Scientist: The target is a ROK family protein from Streptomyces, possibly just one domain of it. The site combines a helix, the following loop and a strand.

The target sequence is: MPNDLVAALDIGGTKIAGALVDGGGGLLTRVQRPTPAREDATRMSAAVDAVLRELTEAPAWTRVAAVGIGSAGPV

The starting nanobody, numbered sequentially along its chain, is: EVQLVESGGGLVQAGGSLRLSCAASGRSLSDAEMGWFRQAPGKERTFVARITGTRGTTYYADSVKGRFTISRDNAKNTVYLQMNSLKPEDTAIYYCAAKVLDPGYEINDYWGQGTQVTVSS

Colleague: All structures and binding changes here are computed, not measured. The starting design meets the target mainly through its CDR2 and CDR3 loops.

Scientist: Is a candidate with phenylalanine in place of Arg50 and arginine in place of Tyr105 likely to hurt binding?

Colleague: Yes, it is predicted to hurt badly, with no reliable pose. Originally, Arg50 in CDR2 hydrogen-bonds to the backbone of target Ala58 and Pro59, while Tyr105 in CDR3 bonds to target Asp49 and covers Leu52, Val67 and Ile69. Either substitution could be responsible.

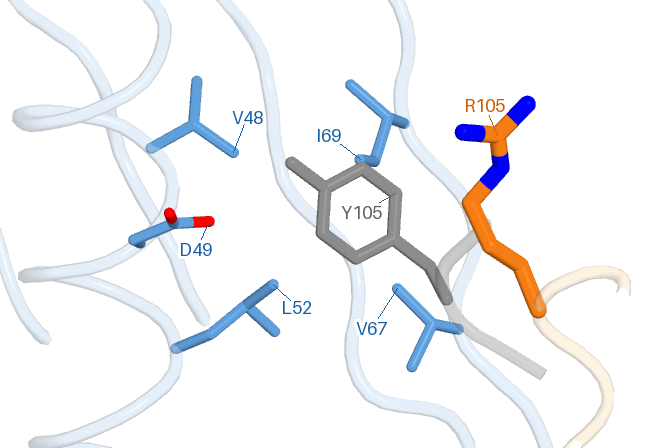
Arginine in place of Tyr105, overlaid on the earlier pose near target Asp49 and Leu52, with the old side chain gray, the new orange and target residues blue. Only one of the repeated predictions is pictured each time, with dashes for its possible hydrogen bonds; the text follows the consensus of the predictions, so the two can differ.

Scientist: Rate that pair plus arginine in place of Thr54: helps, hurts or neutral?

Colleague: It hurts badly in the prediction, again leaving the pose uncertain. Thr54 in CDR2 originally bonds to target Thr56 and touches Arg53 and Glu57. Replacing it does not rescue the pair.

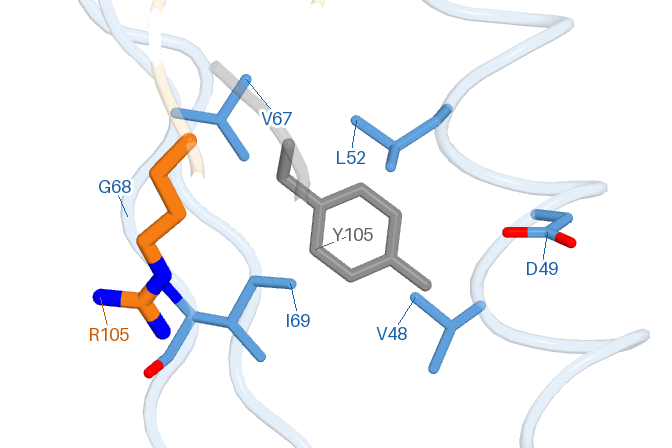
Arginine in place of Tyr105, overlaid on the earlier pose near target Asp49, Leu52 and Ile69.

Scientist: Which way does binding move with valine in place of Thr54 and alanine in place of Tyr105?

Colleague: Downward, as modelled. Valine lacks the hydroxyl for bonding to target Thr56, and alanine reaches only target Val67, probably leaving the hydrophobic patch underfilled. Binder Thr57 also loses its bond to target Glu57.

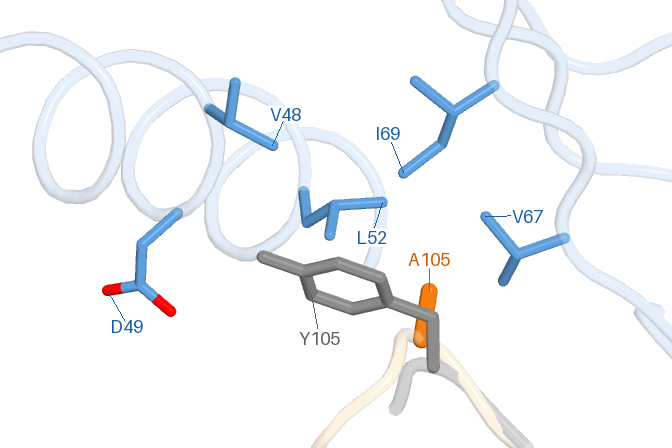
Alanine in place of Tyr105, near target Leu52, Val67 and Ile69.

Scientist: Would valine in place of Tyr59, phenylalanine in place of Leu101 and serine in place of Tyr105 hurt?

Colleague: Yes, predicted binding falls sharply, without a dependable pose. Tyr59 in CDR2 normally bonds to the backbone of target Glu57 and rests on Pro59, while Leu101 in CDR3 only grazes the target. Removing both tyrosine rings may cost too much packing.

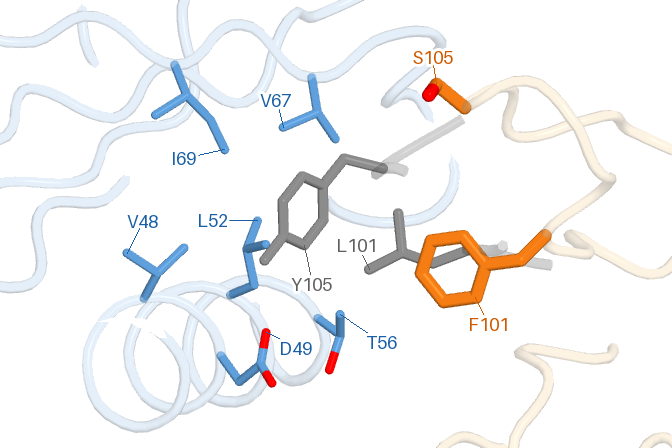
Serine in place of Tyr105 and phenylalanine in place of Leu101, overlaid on the earlier pose near target Leu52, Thr56 and Val67.

Scientist: Rate lysine in place of Thr52, proline in place of Leu101 and leucine in place of Ile107.

Colleague: They are expected to hurt greatly, and no trustworthy pose emerges. Thr52 in CDR2 had bonded to target Glu57, and Ile107 in CDR3 had rested against target Trp61 and Val64 through Val67. Proline might also distort CDR3.

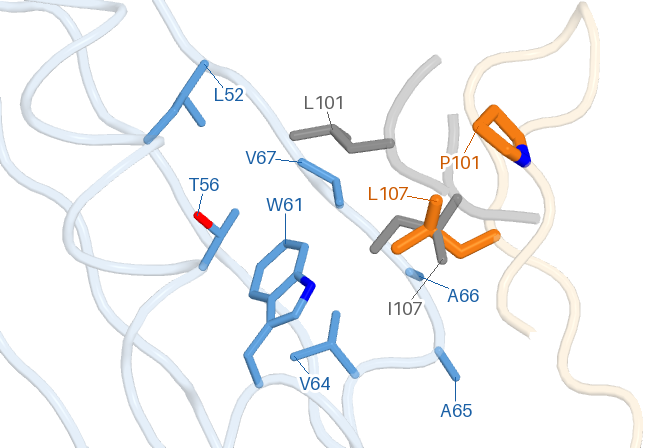
Leucine in place of Ile107 and proline in place of Leu101, near target Leu52, Trp61 and Val67.

Scientist: What is the direction for phenylalanine in place of Leu101 with arginine in place of Tyr105?

Colleague: Steeply downward in the prediction, with the pose unresolved. Both original side chains lie near target Leu52 and Val67, so reshaping them together may disrupt that fit.

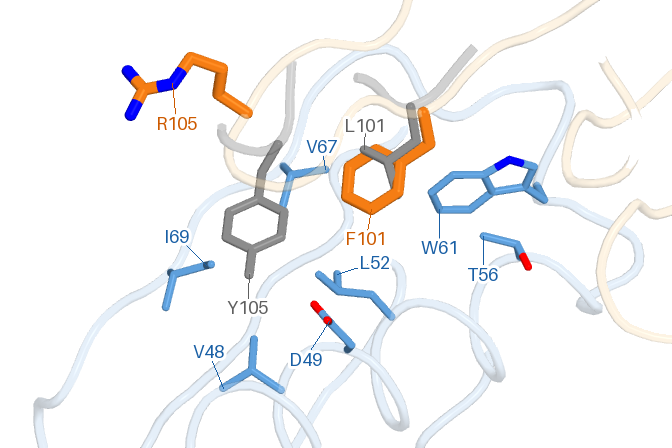
Arginine in place of Tyr105 and phenylalanine in place of Leu101, near target Asp49, Leu52 and Val67.

Scientist: Are tyrosine in place of Arg50, histidine in place of Arg55 and asparagine in place of Lys99 likely to hurt?

Colleague: Yes, severely, by prediction, and the pose is unreliable. Arg55 in CDR2 had formed salt bridges with target Glu54 and Glu57, and Lys99 in CDR3 had bonded to the backbone of target Thr62 and Val64. Shorter, largely neutral replacements probably cannot maintain those links.

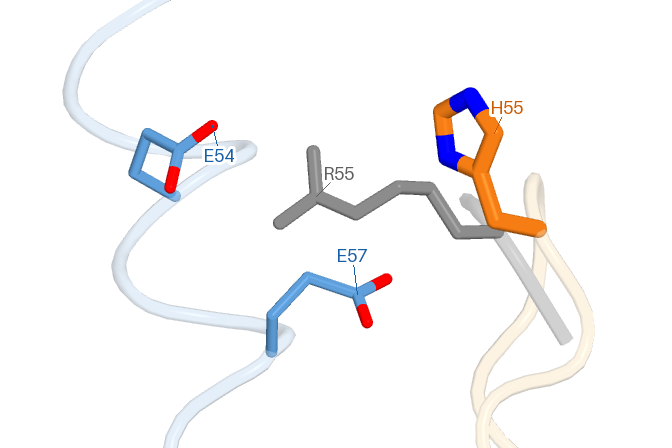
Histidine in place of Arg55, overlaid on the earlier pose near target Glu54 and Glu57.

Scientist: Rate phenylalanine in place of Arg50 with arginine in place of Thr54.

Colleague: This helps predicted binding and becomes the running best. Phe50 trades backbone hydrogen bonds for packing against target Pro59 and Thr62. Arg54 bonds through its backbone to target Glu57, though it sits near the like-charged target Arg53. Binder Lys99 and Asp109 gain bonds to target Asn3, and framework Phe37 meets target Met1. The second candidate differs only by Arg105, so that substitution is what harms this background.

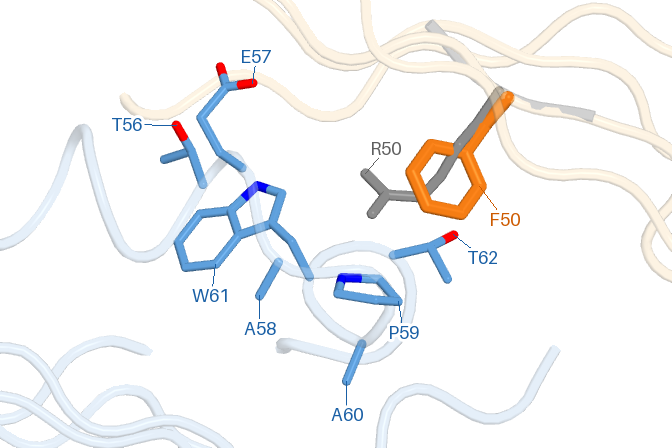
Phenylalanine in place of Arg50, near target Pro59 and Thr62.

Scientist: From there, which direction for leucine in place of Phe50 and phenylalanine in place of Leu101?

Colleague: Far downward, as computed, with no convincing pose. The ring against target Pro59 goes, and bulk is added beside target Leu52. Phe101 recurs in poor candidates, but never alone.

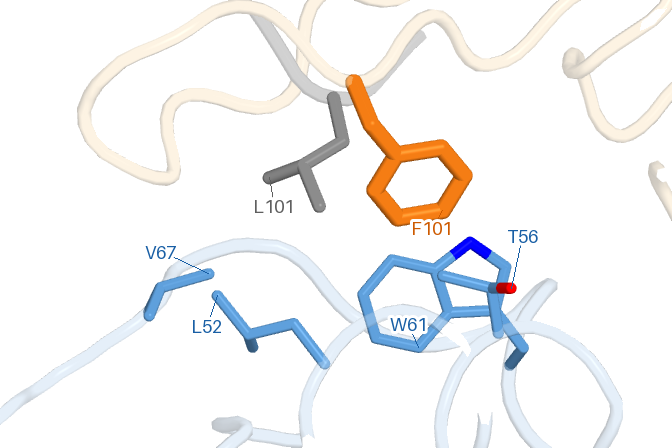
Phenylalanine in place of Leu101, overlaid on the earlier pose near target Leu52 and Thr56.

Scientist: Would glutamate in place of Arg55 and serine in place of Tyr105 hurt?

Colleague: Yes, the predicted loss is large and the pose uncertain. Glutamate would likely repel target Glu54, Arg55's salt-bridge partner, and serine seems too small for the patch Tyr105 covers.

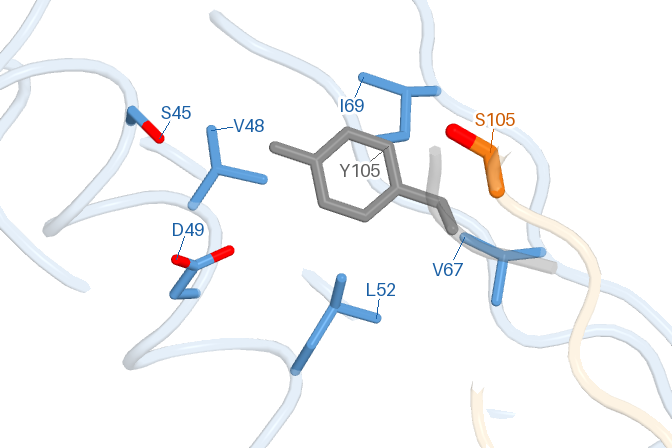
Serine in place of Tyr105, overlaid on the earlier pose near target Val48, Leu52 and Ile69.

Scientist: Rate isoleucine in place of Phe50 with valine in place of Ile107.

Colleague: It helps in the prediction, giving a new running best. Ile50 only brushes target Pro59 and Thr62. Val107 keeps target Val64, Ala65 and Ala66 but loses Trp61 and Val67. These reduced contacts don't explain the gain.

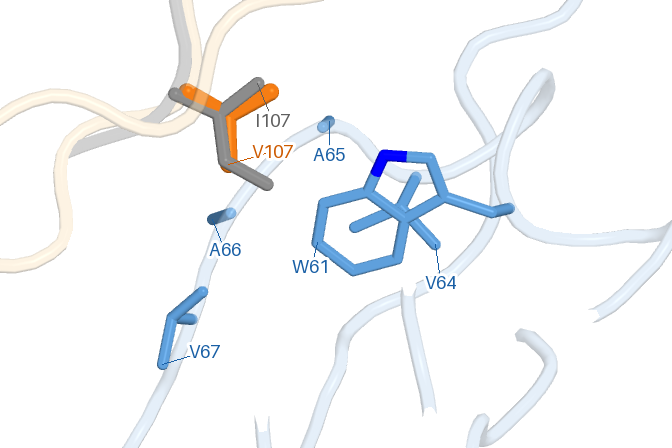
Valine in place of Ile107, near target Val64, Ala65 and Ala66.

Scientist: Which direction for alanine in place of Glu33, phenylalanine in place of Ile50 and arginine in place of Tyr105?

Colleague: Upward, as modelled, so this becomes the running best. Ala33 in CDR1 gives up glutamate's bonds to target Thr62, while Phe50 restores packing on target Pro59 and Thr62. Arg105 leaves target Val67 and Ile69, but forms a salt bridge with Asp49, bonds to Ser45 and lies along Val48 and Leu52. Only Ala33 and Val107 separate this from the second candidate, so one or both apparently let the design accommodate Arg105.

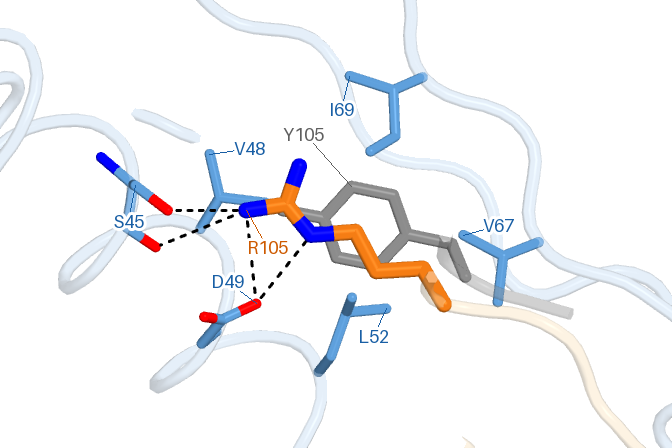
Arginine in place of Tyr105, near target Ser45, Val48, Asp49 and Leu52.

Scientist: Are aspartate in place of Arg54 and valine in place of Arg105 likely to hurt?

Colleague: Yes, predicted binding weakens. Asp54 gains a salt bridge with target Arg53 but sits near the like-charged Glu57. Val105 touches target Val67 and Ile69 while abandoning Ser45 and Asp49, which may outweigh the new bridge.

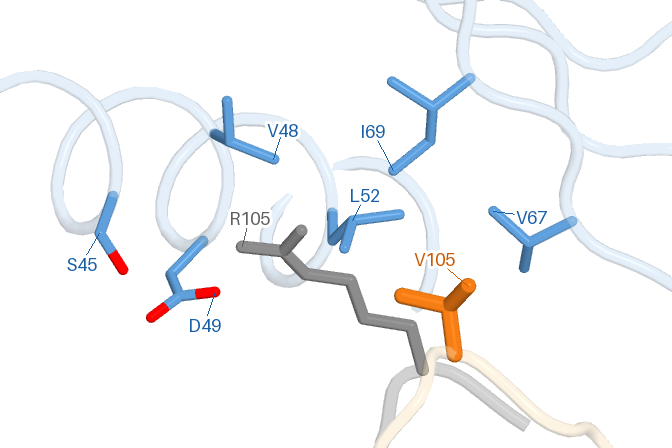
Valine in place of Arg105, near target Asp49, Val67 and Ile69.

Scientist: Rate tryptophan in place of Arg54 with methionine in place of Asp109.

Colleague: It is predicted to hurt. Trp54 lies against target Arg53 and Glu57, keeping the backbone bond. Met109 in CDR3 loses aspartate's hold on target Met1 and Asn3, and binder Lys99 lets go of them too, a plausible cause.

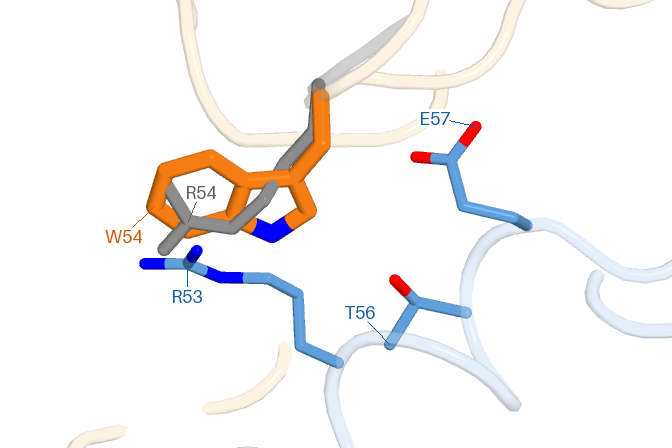
Tryptophan in place of Arg54, near target Arg53 and Glu57.

Scientist: Which direction for proline in place of Ala33, methionine in place of Arg54 and tyrosine in place of Val107?

Colleague: Sharply downward in the prediction, despite added contacts. Pro33 presses on target Thr56 and Trp61, Met54 keeps the backbone bond, and Tyr107 adds one to target Val64. However, binder Phe50 leaves target Pro59 and binder Lys99 leaves target Met1 and Asn3, suggesting the added bulk shifts the fit.

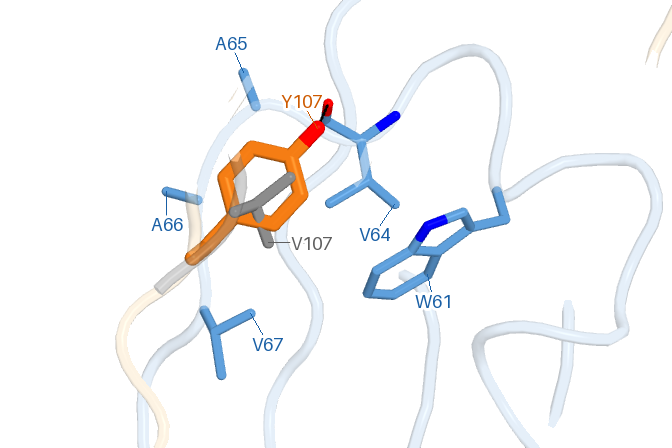
Tyrosine in place of Val107, near target Trp61, Val64 and Val67.

Scientist: Would tyrosine in place of Phe50 and leucine in place of Asp109 hurt?

Colleague: Yes, considerably, as computed. Tyr50 bonds to the backbone of target Thr56 and exchanges Pro59 for Trp61. Leu109 finds no lasting contact, and binder Phe37 and Lys99 detach from the target's N-terminus, which again may be costly.

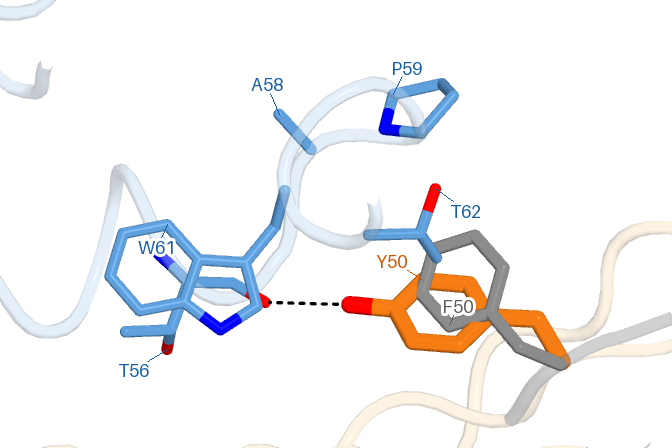
Tyrosine in place of Phe50, near target Thr56, Pro59 and Trp61.

Scientist: Which design is best overall?

Colleague: The one carrying Ala33, Phe50, Arg54, Arg105 and Val107. Its interface is confidently modelled, and its predicted binding is far better than the starting design's.

Its sequence is: EVQLVESGGGLVQAGGSLRLSCAASGRSLSDAAMGWFRQAPGKERTFVAFITGRRGTTYYADSVKGRFTISRDNAKNTVYLQMNSLKPEDTAIYYCAAKVLDPGREVNDYWGQGTQVTVSS

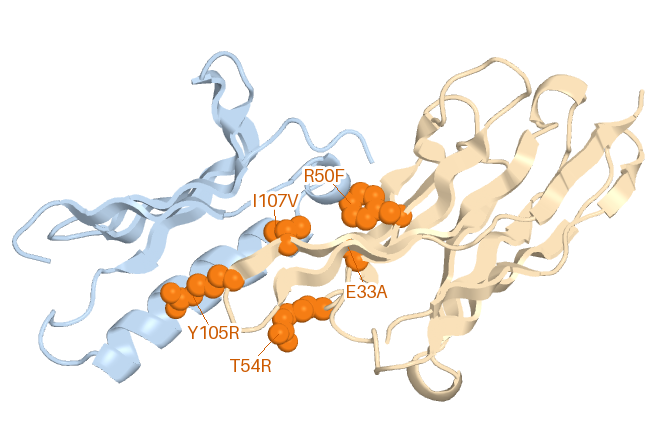
The final complex, with the target pale blue, the binder pale orange and side chains differing from the start as orange spheres.

Scientist: What does this target want from a binder?

Colleague: In CDR2, the predictions favor Thr52, Arg55 and Tyr59 around target Glu54 and Glu57, with a hydrophobic side chain at binder position 50 facing target Pro59. In CDR3, they favor compact Val107 against target Val64 through Ala66, Lys99 reaching the target backbone, and Asp109 joining it at target Asn3. Arg105 suits target Ser45 and Asp49, but is favored only alongside Ala33 and Val107.

They disfavor small side chains at binder position 105, acid at 55, bulky rings at 101 or 107, and hydrophobic replacements for Asp109. Because substitutions come in groups, these are preferences of combinations, and extra contacts alone don't guarantee better predicted binding.